# A nanobody against a nuclear transport factor 2 family protein

Our target is a nuclear transport factor 2 family protein from Actinomycetes.

Target sequence, possibly one domain of the protein: MADDAEKVAAAYFRAWRARDFTALRALLADEEFSYTGPLARLDDADVCRDSLARMASVTTDLVIRKTFKAGDDVMTWLDLHTTIAAPTAVANWMRVRDGRITDIQAVYDPRALLASADLPPGARGEQEPMGAEESSTRGKGNAR

Starting nanobody, numbered sequentially along the chain: EVQLVESGGGLVQAGGSLRLSCVASGITIKNNLMAWYRQPPGNERDWVATIFDDELYYADSVKGRFTVSRDNAKNTLYLQMNSLEPEDTATYYCWDWNNKIWGQGTLVTVSS

A model of the two together, with the target as the first chain:
Amino acid sequence: MADDAEKVAAAYFRAWRARDFTALRALLADEEFSYTGPLARLDDADVCRDSLARMASVTTDLVIRKTFKAGDDVMTWLDLHTTIAAPTAVANWMRVRDGRITDIQAVYDPRALLASADLPPGARGEQEPMGAEESSTRGKGNAR
Amino acid sequence: EVQLVESGGGLVQAGGSLRLSCVASGITIKNNLMAWYRQPPGNERDWVATIFDDELYYADSVKGRFTVSRDNAKNTLYLQMNSLEPEDTATYYCWDWNNKIWGQGTLVTVSS
Repeated sequence: MADDAEKVAAAYFRAWRARDFTALRALLADEEFSYTGPLARLDDADVCRDSLARMASVTTDLVIRKTFKAGDDVMTWLDLHTTIAAPTAVANWMRVRDGRITDIQAVYDPRALLASADLPPGARGEQEPMGAEESSTRGKGNAR
Repeated sequence: EVQLVESGGGLVQAGGSLRLSCVASGITIKNNLMAWYRQPPGNERDWVATIFDDELYYADSVKGRFTVSRDNAKNTLYLQMNSLEPEDTATYYCWDWNNKIWGQGTLVTVSS
């Protein structure tokens, strides 16, 4: 269980660095998925994948400093390197259940990224177009 | 047909206060990352403040003096500017990061 969680988290970052967002999506839970960070709050894994892909346009590297694990939880301390700001230290927590990531929380100071007008549009708050099916929202939060 | 329209700028003495408004149409800003930027005369646009969900972020130069907030019922973003200094003189712009839409700006002039 613990080894599986660490392997899943490592595969996630490997896929992200490789820009393999199909592989990255396969690691995320299909239901009851949650991502929370300073620039995104999402409960839809497809929207999360798309948002990471957009961020990849300005990302040059993810440099992992350390990884800590406890049961289903994995904490990764990393530096996010971009073309738009000095490197940003990130604490990334993941929870893995049944070989899939169910939760991601990213903690970092977003101010250097926010200062750039070149920061790609965020995943948080991609809204349904007017007239979309709003009567029974399945993906809570910032779907689509 | 998406628009952000700023208002509330004007001339104010140092130490004074102004409240800027940014009214959005064609989109709902509730779930968006919304920001204020400013462009001092002859300079590049600088980030001022961001509101995203319950998180508020401020540039160091305005922290403690400026407050960003949002009224979702009115689809409006606000910037409360207190203890204004001549260095705050700029055209202030509303920014919707999700849609990449700028407002047209509102001029704030702070006299010494």

Every structure and every change in binding that follows is a computed prediction, not a measurement.

## CDR2 and CDR3 at the hydrophobic surface

We begin with T50D+Y57F, made on the starting nanobody. That is our template, meaning the best design so far. Both positions lie in CDR2, where T50 rests against the target's L114, and Y57 against its P110, R111 and L114. The prediction classes this variant as strongly affinity-reducing. It has no dependable pose, so we cannot read new contacts. Burying a charged aspartate beside a leucine could be costly, but the pair alone cannot tell us which substitution is responsible. We keep the template.

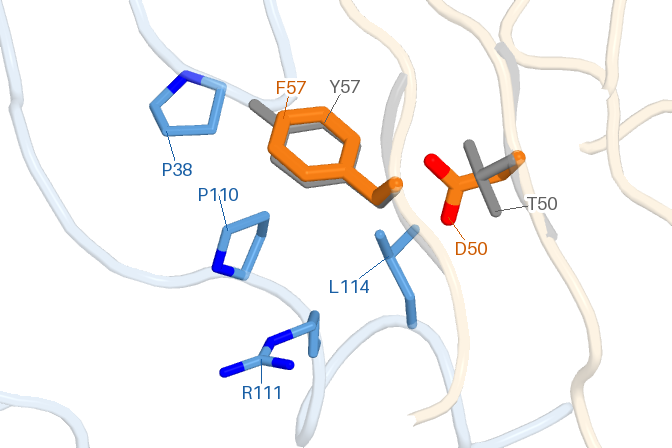
T50D+Y57F overlaid on the template's pose near target P38, P110, R111 and L114, with old side chains gray, new ones orange and target residues blue. Throughout, dashed lines are the polar contacts of just the one model drawn; a bond that most other predictions lack is treated as absent in the text.

Now take W97F, in CDR3. The tryptophan touches the target's L39 and its loop from L119 to G122, and hydrogen-bonds to the backbone of L119 and P120. Following W97F, the binder is predicted to bind far more weakly, and its placement becomes uncertain. Phenylalanine is smaller and lacks the indole NH, so it probably gives up both surface coverage and a hydrogen bond. W97 stays.

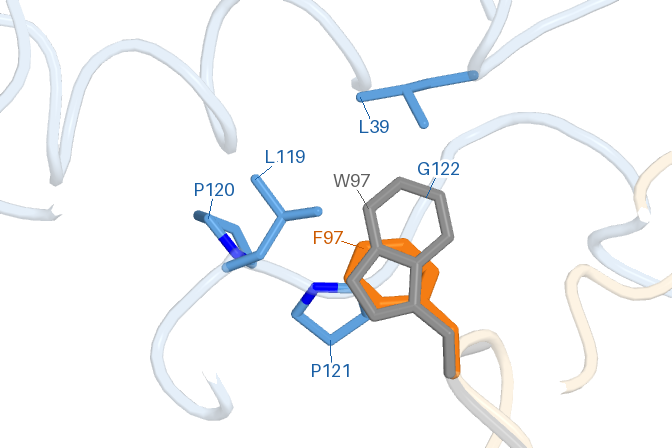
W97F overlaid on the template's pose, with target L39 and L119 to G122.

Back in CDR2, T50L on its own replaces the threonine that touches target L114. Relative to the template, the predicted interaction is much weaker, with no reliable bound arrangement. Leucine against leucine sounds attractive, but the space may suit only a short side chain, or the threonine hydroxyl may matter. We retain T50.

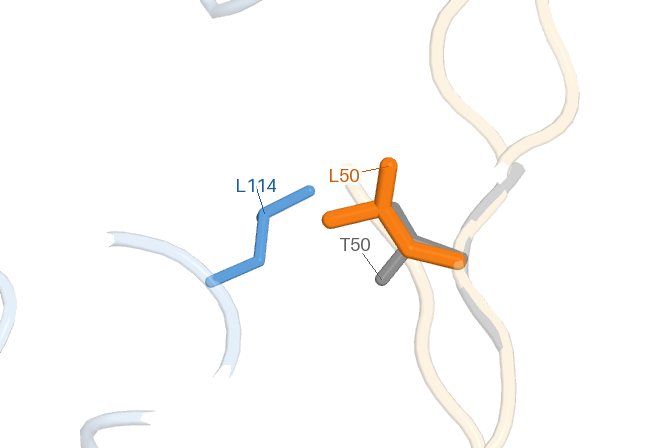
T50L overlaid on the template's pose beside target L114.

## Around the target's L39 and R41

D53E lengthens a CDR2 side chain that forms a salt bridge with the target's R41. Predicted engagement of the target intensifies. The pose shifts, and E53 lies against R41 without a clear salt bridge. The extra methylene may let the binder settle more comfortably while staying in reach of the arginine, though the contacts alone do not explain the gain. This variant becomes the template.

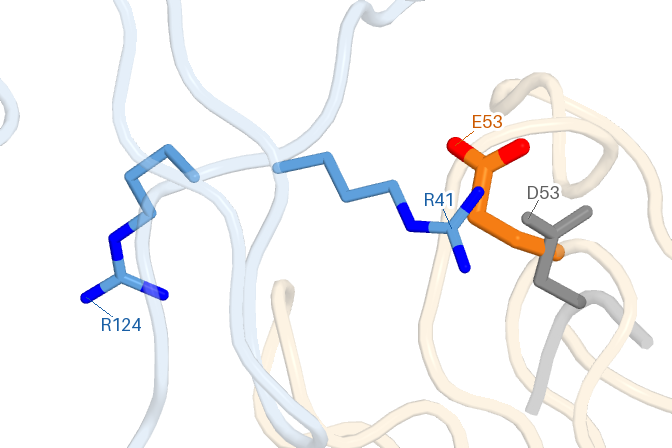
D53E with target R41 and R124.

Next comes L33V+Y58R. In CDR1, L33 touches the target's L39 and L114, while Y58 in CDR2 only grazes its R111. Swapped into the template, the pair boosts predicted binding. V33 keeps just the L39 contact, and R58 is as peripheral as the tyrosine was. The pose shifts again, so that binder E53 forms a salt bridge with target R41 and binder Y57 hydrogen-bonds to the backbone of target P38. Perhaps the smaller valine lets CDR2 seat better, but we cannot divide the credit. We carry both substitutions forward.

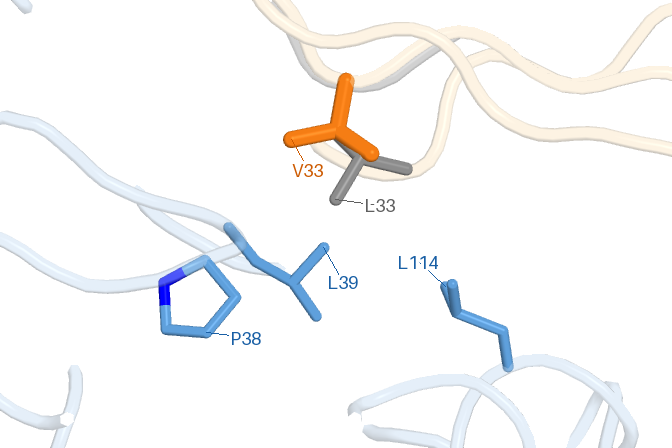
L33V with target P38, L39 and L114.

Consider N31W+F52A. N31 in CDR1 has no stable contact in this template, whereas F52 in CDR2 covers the target from P38 to R41. Computed against the template, the outcome is strongly negative for binding. In a shifted pose, W31 lies along target G125 to Q127, and A52 merely brushes P38 and R124. Binder V33 loses target L39, although binder W97, K100 and W102 pick up contacts around target A117 and L119. Plausibly these additions cannot replace a central aromatic ring, but neither substitution is tested alone. The template stands.

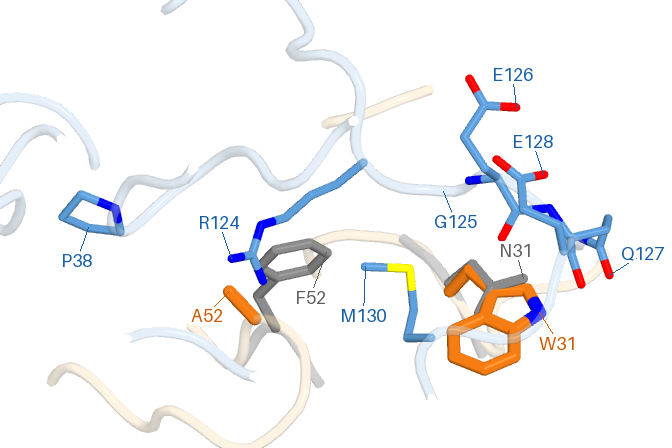
N31W+F52A with the template laid onto the variant's pose, showing target P38, R124, G125 to E128 and M130.

## The aromatic side chains and their neighbors

With W97L we return to the CDR3 tryptophan, which still spans target L39 and L119 to G122 and hydrogen-bonds to the backbone of P120. This variant is predicted to be strongly affinity-reducing, and no trustworthy pose emerges. Since phenylalanine fares similarly, hydrophobicity alone seems insufficient here. The site probably needs the breadth of the indole, its hydrogen-bond donor, or both. We keep W97.

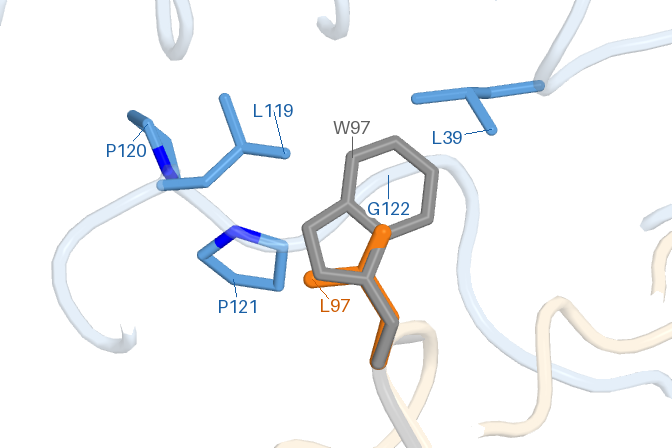
W97L overlaid on the template's pose, with target L39 and L119 to G122.

Now we try Y57F by itself. This CDR2 tyrosine touches the target's P38, P110 and L114, and hydrogen-bonds to the P38 backbone. Following Y57F, the binder is expected to bind about as strongly as before. F57 loses the hydrogen bond but contacts L39, P110 and L114. As the pose shifts, binder W95 and W102 reach target A117, and W97 bonds to the backbone of target L119. The hydroxyl thus looks dispensable, or its loss is offset. That points to T50D as the likelier problem in our first variant, although the template has changed since. With nothing gained, Y57 stays.

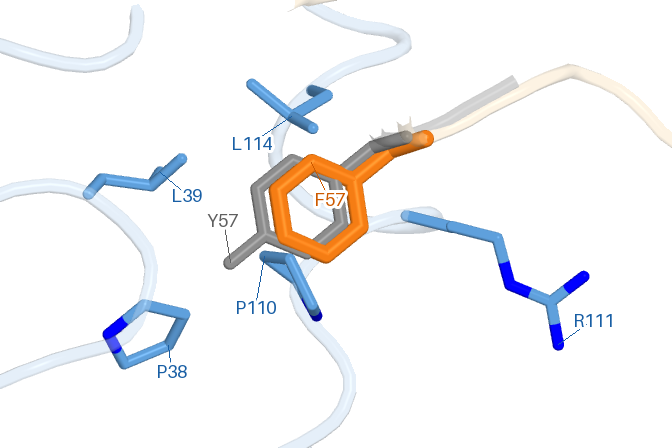
Y57F with target P38, L39, P110, R111 and L114.

We then make T50L on the current template, where the threonine still meets target L114. Relative to that template, the modelled interaction is far weaker, again without a credible pose. The substitutions adopted nearby have evidently not made leucine acceptable. A tight space that suits a small, uncharged residue would fit both the leucine and aspartate results. T50 remains.

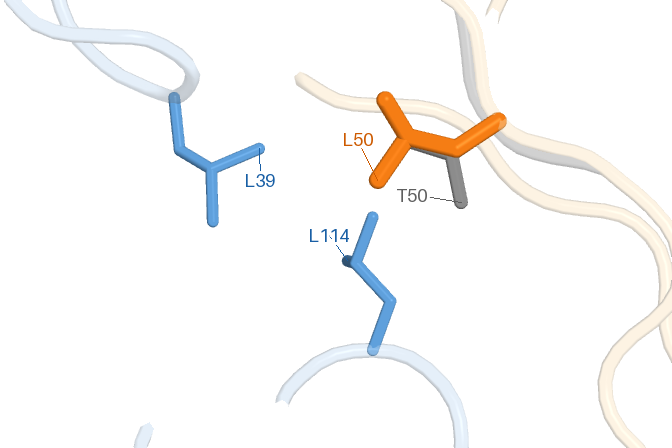
T50L overlaid on the template's pose, with target L39 and L114.

## CDR1 and its neighbors along the target's loops

T28H+N98F changes two residues facing the same target loop. T28 in CDR1 touches Q127, and N98 in CDR3 hydrogen-bonds to the backbone of A123. Predicted engagement wanes sharply, and the binder cannot be placed with confidence. Phenylalanine has no polar side-chain group to offer the backbone, and either new ring might crowd the loop. We cannot separate these effects, and we keep neither substitution.

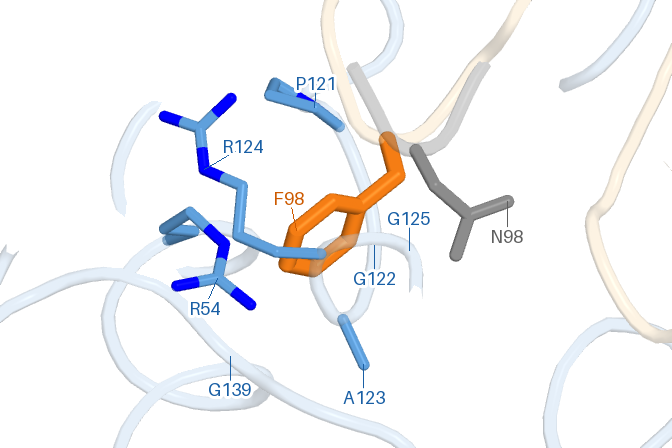
N98F overlaid on the template's pose, with target R54, P121 to G125 and G139.

V33L+E53D restores two starting residues. In the template, V33 touches the target's L39, and E53 both lies against its R41 and forms a salt bridge with it. Swapped in together, these substitutions severely impair predicted binding. L33 still meets L39, and D53 meets R41 but without the salt bridge. The pose shifts, and binder W97 loses target L39, P120 and P121 while picking up A117. So the fit at positions 33 and 53 seems to influence how CDR3 sits. The variant still carries R58, which suggests that this arginine does not account for the earlier gains by itself. We keep V33 and E53.

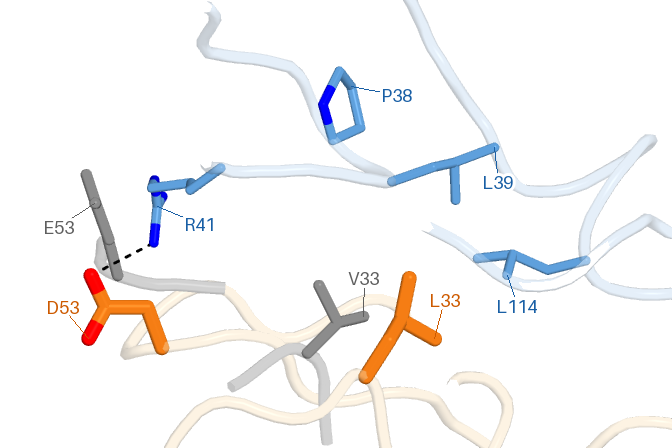
V33L+E53D with target P38, L39, R41 and L114.

G26S+V33I adds a little bulk at two CDR1 positions. G26 only skims the target's Q127, while V33 rests against its L39. Computed against the template, the outcome is negative for binding. The pose shifts, with S26 lightly touching target E128 and M130 and I33 retaining L39. A preference for a small residue at 33 would fit the leucine results too, but losing glycine's flexibility could also matter. The template is unchanged.

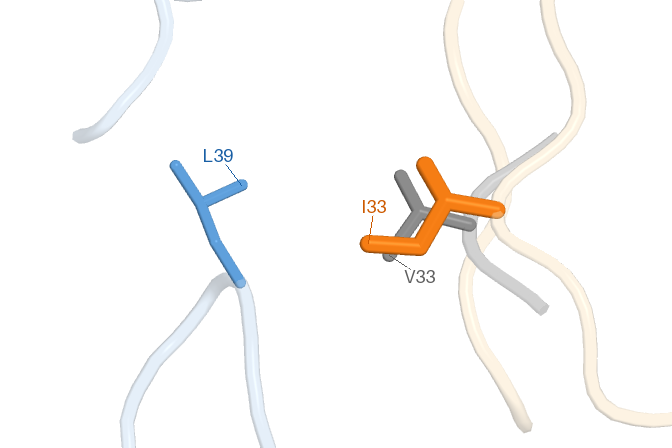
V33I beside target L39.

In N31K+N98Q, we replace the CDR1 asparagine that lacks a consistent partner and the CDR3 asparagine that hydrogen-bonds to the backbone of target A123. The prediction classes this variant as affinity-reducing. In a shifted pose, K31 just reaches target Q127, and Q98 lies against target G125 without the hydrogen bond. Glutamine keeps the amide but may hold it too far out, though the lysine could share responsibility. Both asparagines stay.

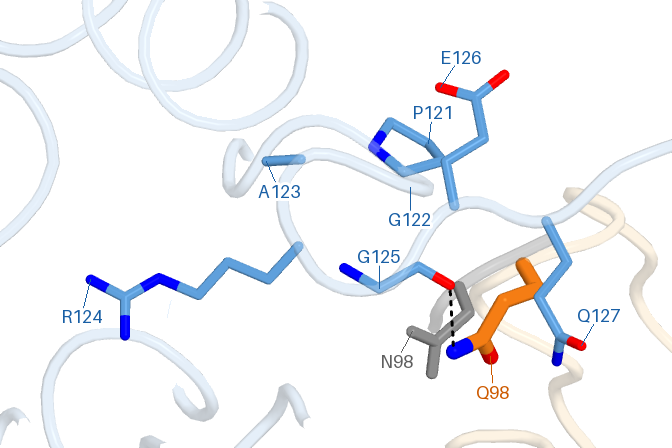
N98Q with the target loop from P121 to Q127.

## CDR2, from rim to center

E55S removes a negative charge from a CDR2 position with no lasting target contact. Following E55S, the binder is predicted to bind more strongly. S55 has no lasting contact either, but over in CDR3, N99 gains a hydrogen bond to the backbone of target G125. The effect may be indirect, through loop shape or overall charge, since the local contacts do not explain it. This variant becomes the template.

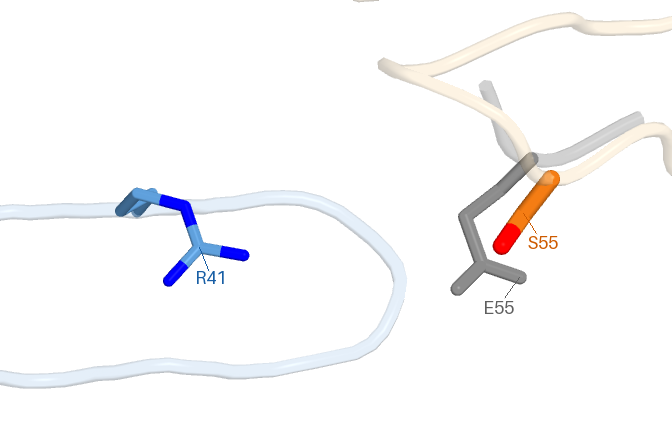
E55S with target R41.

Now consider I27M+Y57I. I27 in CDR1 touches the target's Q127, while Y57 in CDR2 covers its P110, R111 and L114 and hydrogen-bonds to the P38 backbone. Relative to the template, the predicted interaction is much weaker, and the pose is unresolved. Given that phenylalanine is tolerated at 57, losing the flat ring is a plausible cause, although the methionine is never tested separately. We adopt neither substitution.

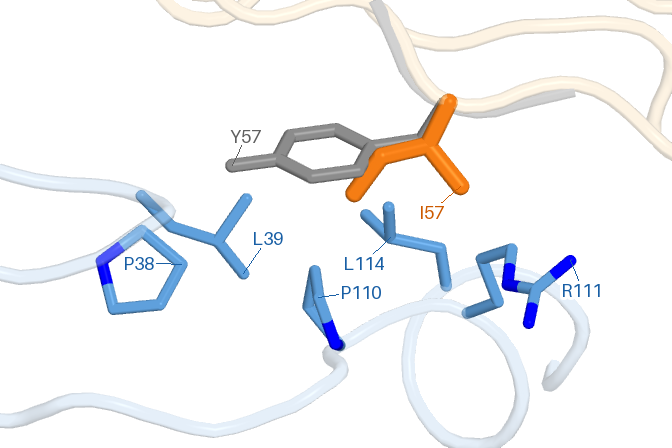
Y57I overlaid on the template's pose, with target P38, L39, P110, R111 and L114.

## What this target wants from a binder

The best design overall carries L33V+D53E+E55S+Y58R. It is predicted to bind far better than the starting nanobody, and its interface is modelled with confidence.

Its sequence is: EVQLVESGGGLVQAGGSLRLSCVASGITIKNNVMAWYRQPPGNERDWVATIFEDSLYRADSVKGRFTVSRDNAKNTLYLQMNSLEPEDTATYYCWDWNNKIWGQGTLVTVSS

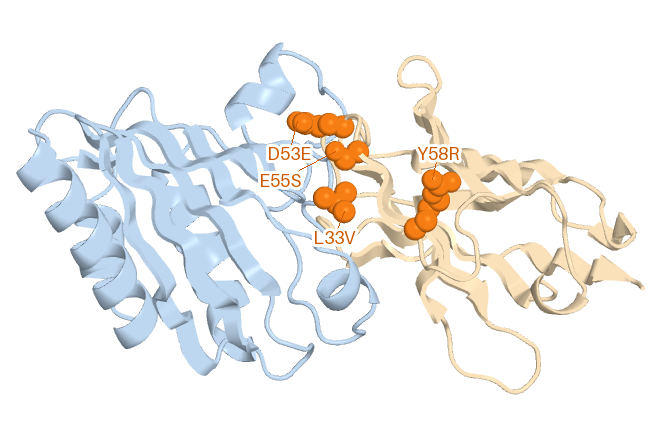
The final complex, with the target pale blue, the binder pale orange and the side chains that differ from the start as orange spheres.

The predictions favor aromatic side chains spread over the target's hydrophobic surface. The clearest case is binder W97, which spans target L39 and the L119 to G122 loop and bonds to its backbone. Position 57 accepts tyrosine or phenylalanine over target P110 and L114, and F52 covers target P38 to R41, though its importance is inferred from a paired substitution. Among these rings, the predictions favor compact residues: T50 against target L114 and, less certainly, V33 against target L39.

Around that core, they favor glutamate at 53 to reach target R41, serine over glutamate at 55, and the short amide of N98 beside the target's backbone at A123. The framework contributes contacts that no variant tests: Y37 bonds to the backbone of target L114, W47 covers target R111, L114 and A115, and D60 pairs with R111.

The predictions argue most clearly against shrinking W97 or putting leucine at 50. With less certainty, because these substitutions come in pairs, they also discourage a charge at 50, removing the rings at 52 or 57, and enlarging the residues at 33 or 98.